# Mutations in a nanobody against a proteic killer suppression protein

The target, a proteic killer suppression protein from Chitinophagaceae or possibly one domain of it, had the sequence: MEIVFKNQELEDIFRTGKETGKPRYGQVIVKAFVKTVIILKRAPNTMLLTKLRSLHFEALKHDLKGYHSVRVNDQYRLVFKVVKKGLKVRIMVETIEIYSLEDYH

The starting binder was a nanobody with the sequence: QLQLVETGGGLVKPGGSLRLSCVVSGFPVSLFNFAWVRQAPGKELEWVSSIHPRKGSTYYEDSVKGRFTISTDNAKNTLYLQMSSLKPEDTAVYYCARAFGFKGGFAYWGQGTQVTVSS

This is the structural model for those sequences.
């Protein structure tokens, strides 16, 4: 799937593999984040994500209705939107819009 | 991008109350963890309180426990600090910030709001 970052900090971390300045997540979480984004980028669609039980792909509720999350590790989740993009053809190009990486413990 | 604006500061007598507001723009307030920090004249920044909305957790510096309450209002996309039993030692500029850790890793500071506790 196509990946678009709505969060510049996370885009910079993904592009470089490291944090700028003082560590905020730490290297373990940064590596896990990068691996998770690569999994999303390689997945053909979100239907595959529902079958990867270790990802815990789920829709968020209430004030975050319209957002989804996947597990980065036991402590952190990646929060994103799924936007359907492309021509009218049966080919549904799903775009992952990445918003945050937070400790949801 | 994430933007934070603090309001609600002012002059209050010892024992009084104030509620600070931090309006969050660009993202739903529940997506991030936040903190209130303060800076008294001539002093270093001091962590006051943190909120982790997805965990449902709140944290307070020892000197404000039982007097201050941090909260969010999702409908207004706003973070609050309710302050009561105010003391002269609480006099400071108060900032809201995105928090990455328990009481460290702050970013995206607002401009701050002045709180003055004086007789």
């Amino acid at each position: 799937m196509e990946i678009v970052f709505k969060n510049q900090e996370l885009e910079d971390i993904f592009r470089t593999g490291k944090e700028t300045g003082k560590p905020r997540y730490g290297q373990v979480i940064v590596k896990a984040f990068v691996k998770t984004v690569i999994i999303l980028k390689r997945a053909p669609n979100t239907m595959l994500l529902t079958k990867l039980r270790s990802l815990h792909f789920e829709a968020l509720k209430h004030d975050l209705k319209g957002y989804h999350s996947v597990r980065v590790n036991d402590q952190y989740r990646l929060v994103f939107k799924v936007v359907k993009k492309g021509l009218k053809v049966r080919i549904m190009v799903e775009t992952i819009e990445i918003y945050s990486l937070e400790d949801y413990h | 991008q994430l933007q934070l604006v603090e309001t609600g500061g002012g002059l209050v007598k010892p024992g009084g109350s104030l509620r600070l507001s931090c309006v969050v723009s660009g993202f739903p307030v529940s997506l991030f963890n936040f903190a209130w920090v303060r800076q008294a004249p001539g002093k270093e920044l001091e962590w006051v309180s943190s909120i982790h909305p997805r965990k449902g957790s709140t944290y307070y510096e020892d000197s404000v426990k039982g007097r201050f309450t941090i909260s969010t209002d999702n409908a207004k996309n706003t973070l609050y600090l309710q302050m009561s039993s105010l003391k002269p030692e609480d006099t400071a500029v108060y900032y809201c910030a995105r928090a990455f850790g328990f009481k460290g890793g702050f970013a995206y500071w607002g401009q701050g709001t002045q709180v003055t506790v004086s007789s």

Residues were numbered sequentially along each chain, without an antibody scheme. All structures were computed rather than measured, so every effect on binding is a prediction.

The site combined nonpolar and charged surfaces. The binder's CDR1 lay against target L64, Y67, V79 and Y99, beside the acidic D63, while CDR2 reached the target's terminal Y104 and H105. CDR3 met target E9 on a helix, E102 on a strand, and R24 and Y25 in a loop. Each round mutated the best binder so far, termed the parent.

## Round 1: R to W at position 54 and R to Y at position 98

The binder was modified through R to W at position 54 and R to Y at position 98, and its predicted affinity fell. Binder R54 had rested against target L64 and Y104, while R98 had formed salt bridges with target E9 and E102. The variant could not be placed reliably. Lost charge pairing was a plausible cause, although the mutations were not separated.

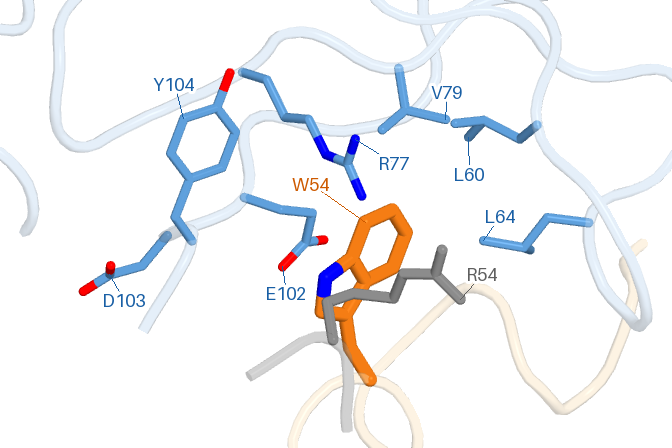
R to W at position 54, with the old side chain gray, the new one orange, and target residues including L64 and Y104 blue. In every panel, a dashed line is a polar contact in that particular model; the text counts only contacts that most of the models share.

## Round 2: K to T at position 55

With K to T at position 55 introduced, predicted affinity fell. K55 in CDR2 had lain against target H105. The shorter threonine may have failed to reach the target's terminus, but no dependable pose was available to confirm this.

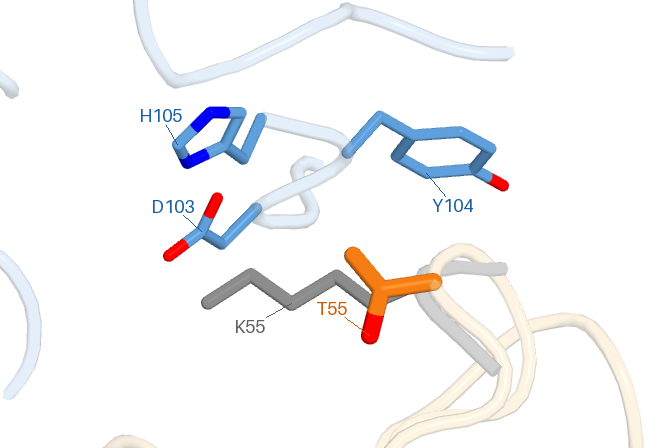
K to T at position 55, overlaid on the parent's pose near target Y104 and H105.

## Round 3: S to R at position 30

Once S to R at position 30 was made, the binder was expected to grip the target more loosely than the parent did. S30 in CDR1 had hydrogen-bonded to target D63. Arginine's placement was uncertain, and its bulk may have outweighed any attraction to the aspartate.

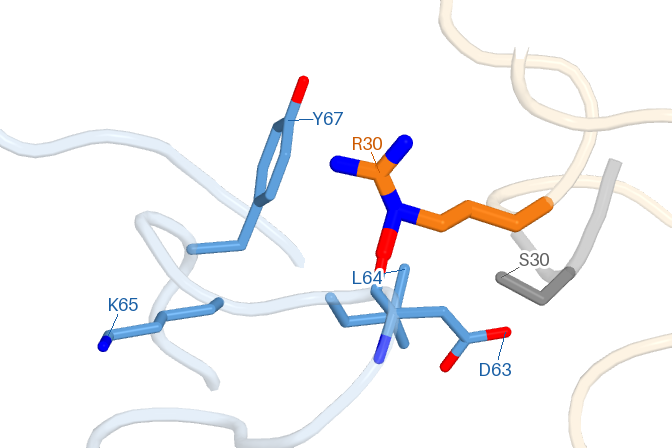
S to R at position 30 beside target D63, L64, K65 and Y67.

## Round 4: H to N at position 52

H to N at position 52 was a predicted gain for binding. H52 in CDR2 had made no steady contact, whereas asparagine grazed target D103 and H105. Hydrogen bonds also appeared from binder R54 to the target's D103 backbone and from framework N74 to target D63. The smaller amide may have let its surroundings settle against the target, and it was carried forward.

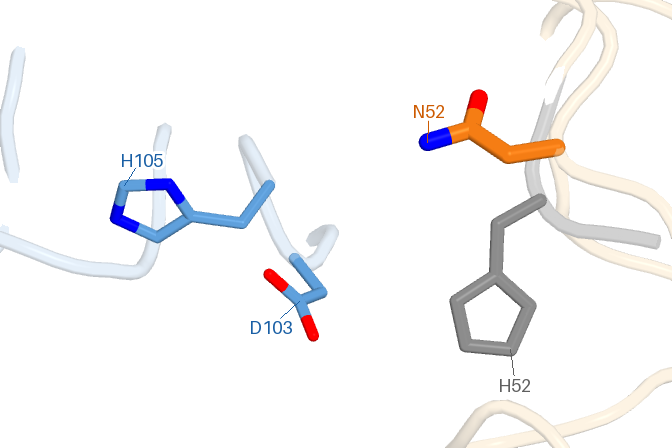
H to N at position 52 beside target D103 and H105.

## Round 5: N to R at position 33

N to R at position 33 amounted to a predicted setback. N33 in CDR1 had made only light contact with target E102 and D103. Although both could attract arginine, the variant had no trustworthy pose, perhaps because a long side chain lacked room.

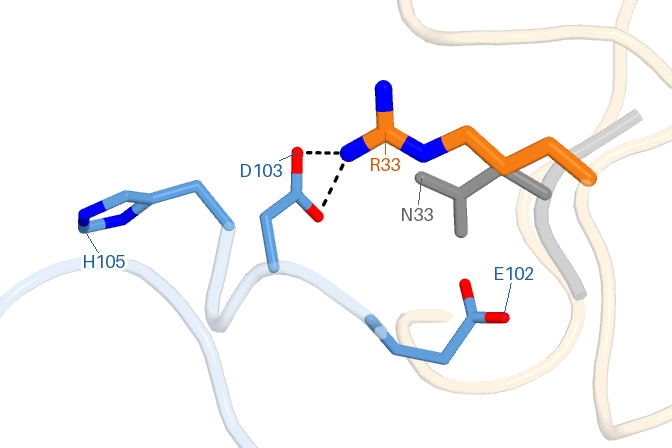
N to R at position 33 near target E102, D103 and H105.

## Round 6: P to Q at position 28 and F to W at position 106

Introduced together, P to Q at position 28 and F to W at position 106 gave a severely compromised predicted affinity. P28 in CDR1 had leaned on target Y67, and F106 in CDR3 had brushed target R24. The new complex was ill defined, and either losing the rigid proline or enlarging the aromatic ring could have been responsible.

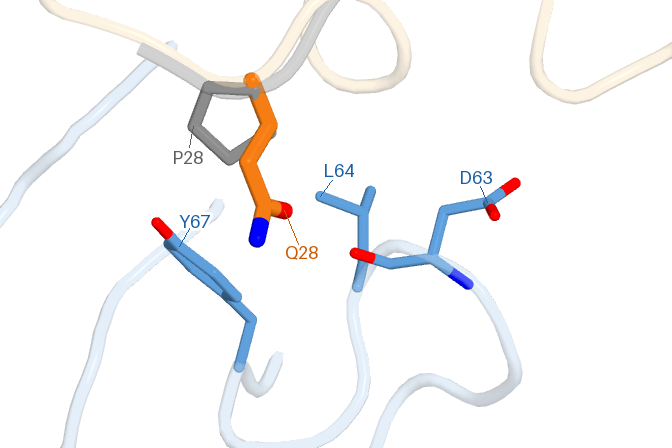
P to Q at position 28, overlaid on the parent's pose near target D63, L64 and Y67.

## Round 7: P to R at position 28

The binder was altered through P to R at position 28, and its computed affinity fell sharply. No reliable arrangement replaced the proline's contact with target Y67. Because proline restricts the backbone, its removal may have disturbed the shape of CDR1.

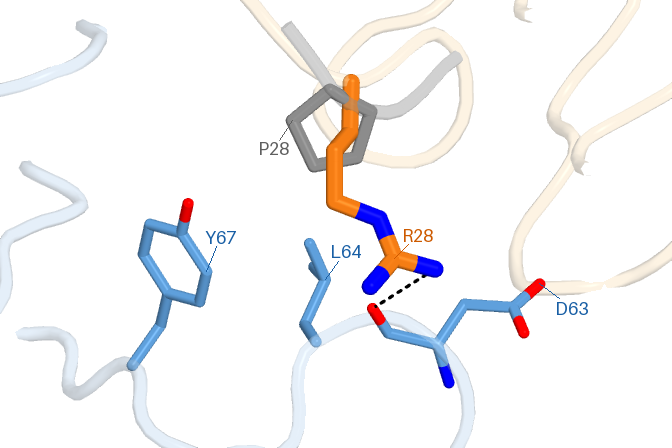
P to R at position 28 beside target D63, L64 and Y67.

## Round 8: F to H at position 32

With F to H at position 32 introduced, predicted affinity dropped steeply. F32 in CDR1 had covered target S100 and E102. The smaller, more polar histidine probably packed less well along this strand, although its contacts could not be established.

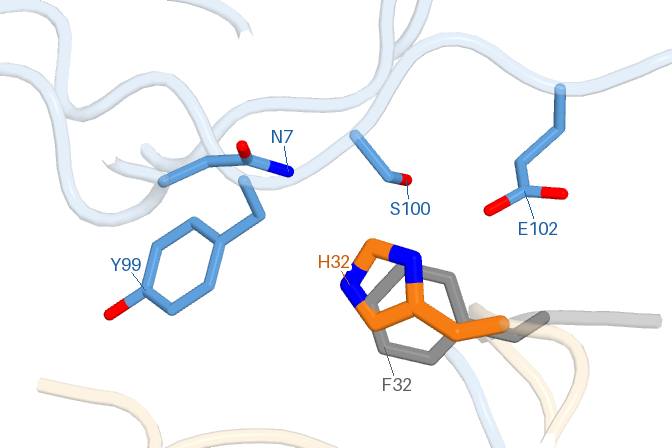
F to H at position 32 among target N7, Y99, S100 and E102.

## Round 9: R to L at position 54 and F to Y at position 100

Once R to L at position 54 and F to Y at position 100 were made, the binder was predicted to grip far more tightly than the parent. In CDR2, R54 had touched target L64 and E102 and hydrogen-bonded to the D103 backbone. Leucine instead nestled against target L60, V79 and Y104, a largely nonpolar patch suited to its hydrocarbon side chain.

In CDR3, tyrosine preserved phenylalanine's packing against target R24 and Y25. It added packing and a hydrogen bond with target E9, a natural partner for its hydroxyl, while its backbone bonded to target Y76.

Elsewhere, binder S30 bonded to the target's D63 backbone, and the backbones of binder G104 and F106 bonded to target R24, although binder L31 lost packing against target V79 and S100. Both mutations were carried forward, and neither could be credited alone.

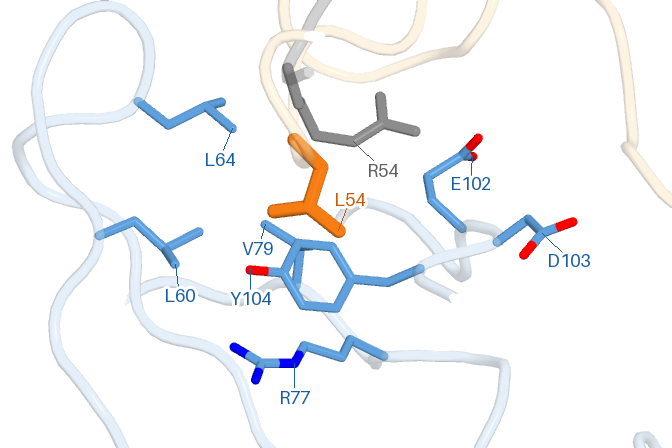
R to L at position 54 among target L60, L64, V79 and Y104.

## Round 10: S to D at position 30

S to D at position 30 was a large predicted loss for binding. Binder S30 had fitted against target D63 and L64, hydrogen-bonding to the D63 backbone. The variant's pose was unresolved. Repulsion between aspartates may have contributed, but arginine had also fared worse, suggesting that size mattered too.

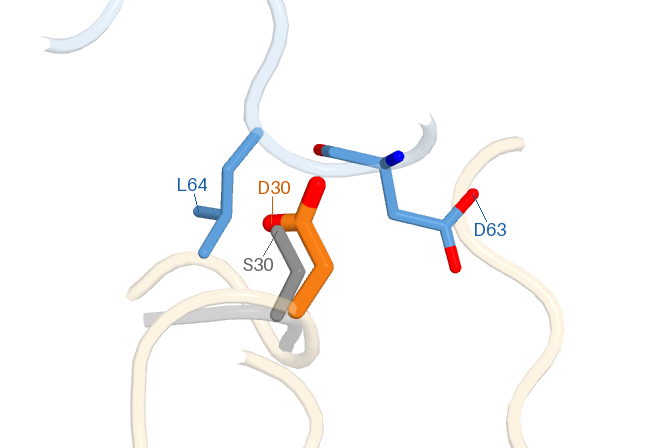
S to D at position 30, overlaid on the parent's pose beside target D63 and L64.

## Round 11: R to F at position 98

In sum, R to F at position 98 was a major predicted setback. R98 in CDR3 had paired with target E9 and E102 and hydrogen-bonded to target Y25. Phenylalanine offers neither charge nor a side-chain donor, which probably explained why no convincing complex emerged.

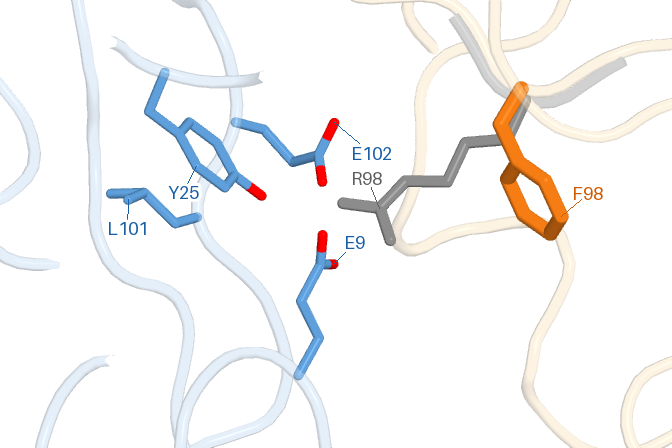
R to F at position 98, overlaid on the parent's pose near target E9, Y25 and E102.

## Round 12: P to M at position 28

Introduced into the binder, P to M at position 28 left predicted affinity greatly compromised. In this parent, proline only skimmed target Y67, so direct contact did not explain the loss or the uncertain pose. A role in shaping CDR1 would fit the results with methionine, arginine and glutamine alike.

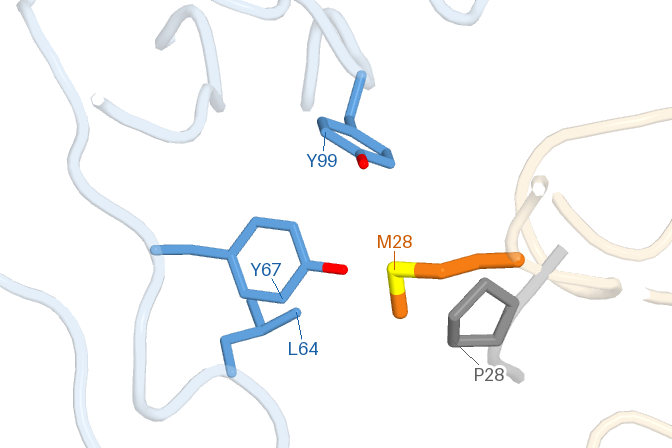
P to M at position 28 near target L64, Y67 and Y99.

## Round 13: F to S at position 106

The binder was modified through F to S at position 106, and its modelled affinity fell markedly. Binder F106 had bonded to target R24 through its backbone, which serine could also do, so that contact gave no explanation. The ring may have supported the conformation of CDR3, though the variant's placement was too doubtful to tell.

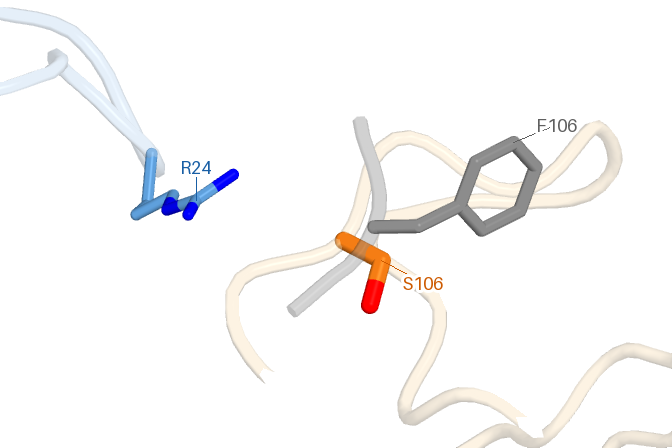
F to S at position 106, overlaid on the parent's pose beside target R24.

## Round 14: L to Y at position 31 and G to L at position 104

With L to Y at position 31 and G to L at position 104 introduced, predicted affinity fell far below the parent's. L31 in CDR1 had sat among target L64, Y67 and Y99, its backbone bonded to target S100. The backbone of G104 in CDR3 had bonded to target R24. No clear pose emerged, and either enlargement might have crowded the interface or distorted a loop.

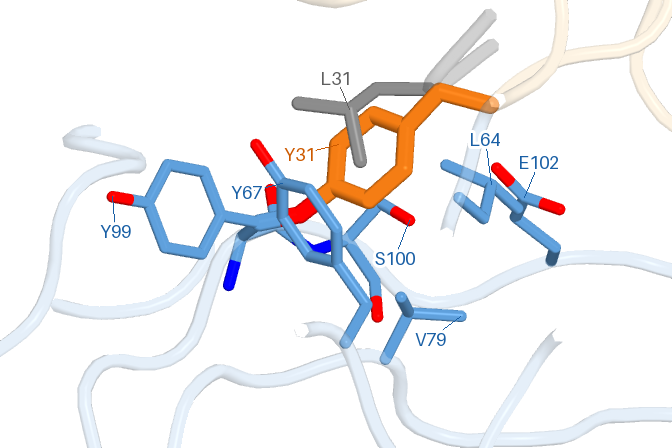
L to Y at position 31 among target L64, Y67, Y99 and S100.

## Round 15: R to W at position 98

Once R to W at position 98 was made, the binder was expected to hold the target far more loosely than the parent did. Tryptophan could not reproduce the salt bridges to target E9 and E102, and the binding geometry became uncertain. Together with the tyrosine and phenylalanine variants, this suggested that aromatic bulk could not replace arginine's charge.

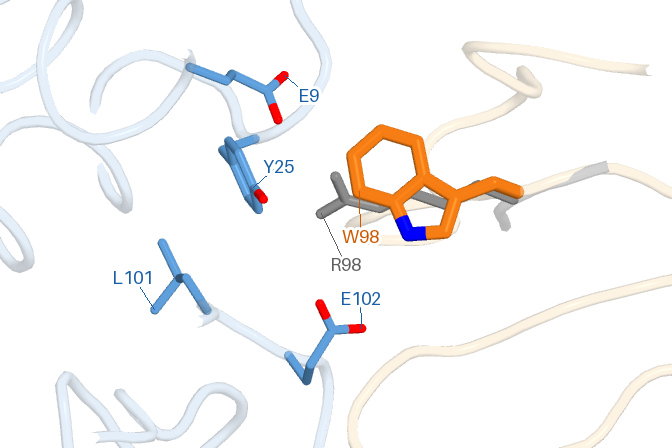
R to W at position 98, overlaid on the parent's pose near target E9, Y25 and E102.

## Round 16: K to Y at position 55

K to Y at position 55 was a heavy loss for predicted binding. Lysine had run alongside target Y104 and H105 and hydrogen-bonded to the H105 backbone. Tyrosine still touched target Y104 but exchanged H105 for packing and a hydrogen bond with target R77. Meanwhile, binder S30 lost its hold on target D63, and binder L54 its packing against target Y104. The new contacts apparently did not repay this wider disruption.

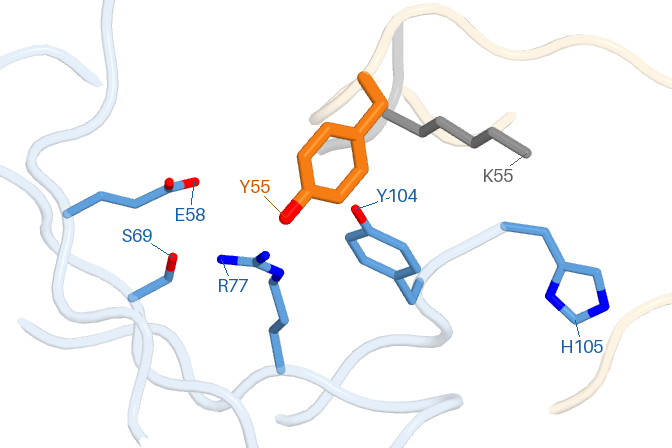
K to Y at position 55 near target R77, Y104 and H105.

## Round 17: L to I at position 54

L to I at position 54 amounted to a severe predicted setback. Leucine had fitted against target L60, V79 and Y104, whereas its isomer could not be positioned with confidence. Isoleucine branches closer to the backbone, so shape seemed to matter here beyond hydrophobicity alone.

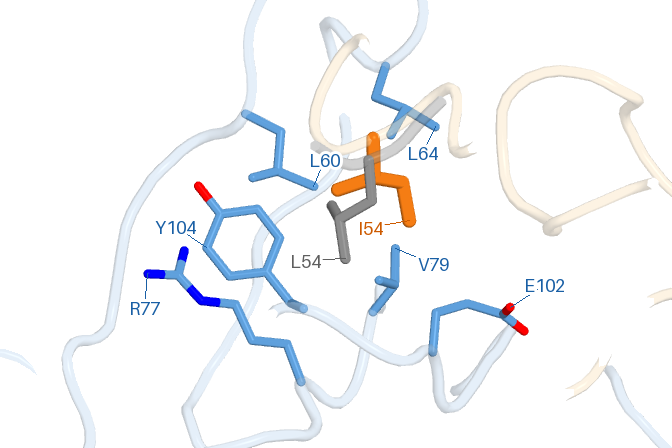
L to I at position 54, overlaid on the parent's pose among target L60, V79 and Y104.

## Round 18: G to N at position 105

Introduced into the binder, G to N at position 105 gave an improved predicted affinity. This CDR3 glycine had scarcely reached target K22 and R24. Asparagine lay against target R24 and hydrogen-bonded to both its backbone and its side chain, as suits an amide able to donate and accept. These contacts apparently outweighed the lost backbone bond from binder G104 to target R24, and the mutation was carried forward.

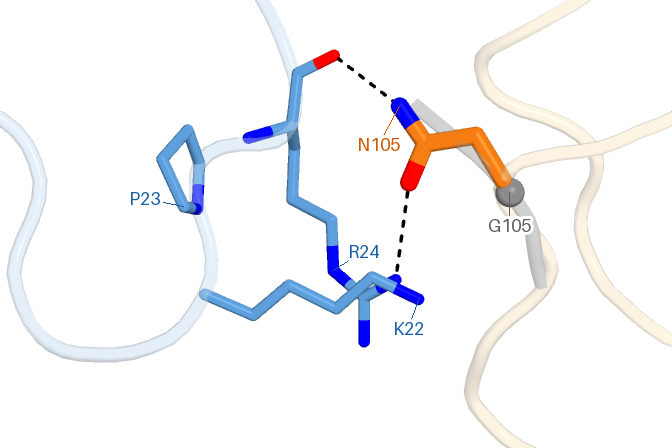
G to N at position 105 beside target K22, P23 and R24.

## Round 19: S to F at position 30 and A to V at position 107

The binder was changed through S to F at position 30 and A to V at position 107, and its predicted affinity fell sharply. Phenylalanine kept serine's contacts with target D63 and L64 and added target Y67, while valine in CDR3 pressed against target R24, which alanine had only grazed. However, binder L31 lost contact with target L64, and binder N105 lost its packing and side-chain bond with target R24. Either larger residue may have displaced a more useful neighbour.

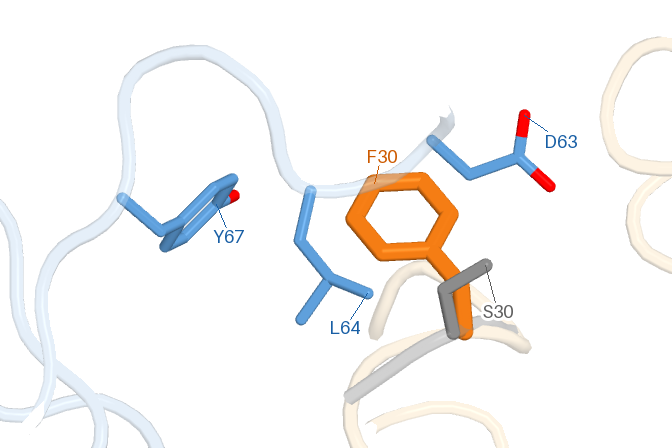
S to F at position 30 beside target D63, L64 and Y67.

## The resulting design and the target's preferences

The best design came from round 18 and carried H to N at position 52, R to L at position 54, F to Y at position 100 and G to N at position 105. Its predicted binding was far better than the starting binder's, with moderate confidence in the modelled interface.

Its sequence was: QLQLVETGGGLVKPGGSLRLSCVVSGFPVSLFNFAWVRQAPGKELEWVSSINPLKGSTYYEDSVKGRFTISTDNAKNTLYLQMSSLKPEDTAVYYCARAYGFKGNFAYWGQGTQVTVSS

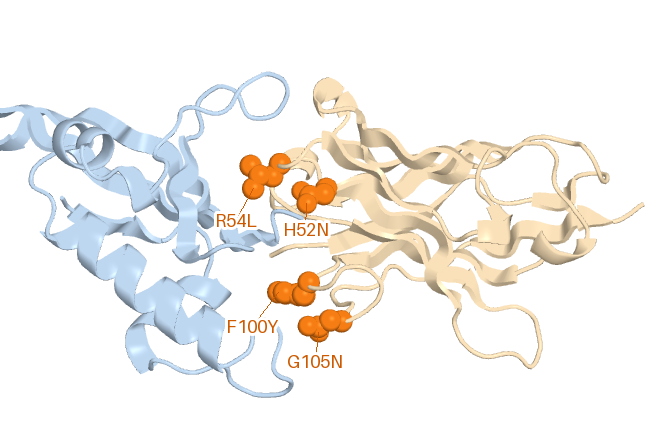
The whole final complex, with the target pale blue, the binder pale orange and the side chains that differ from the start as orange spheres.

In CDR3, the predictions favored arginine at position 98 to pair with target E9 and E102, and asparagine at 105 to engage target R24. They also favored, as a pair, tyrosine at 100 to reach target E9 and leucine at 54 against the patch around target L60, V79 and Y104. Nearby in CDR2, a small amide at 52 suited the target's D103 backbone, and lysine at 55 suited its terminal residues. In CDR1, the preferred residues were a small serine at 30 beside target D63 and phenylalanine at 32 along the target strand. Leucine at 31 supplied nonpolar packing, although it was never tested alone.

The predictions argued against aromatic residues at binder position 98, bulky or charged ones at 30, histidine at 32, arginine at 33, isoleucine at 54, and threonine or tyrosine at 55. They also favored keeping binder P28 and F106, whose side chains made little contact with the target but may have held the binding loops in shape.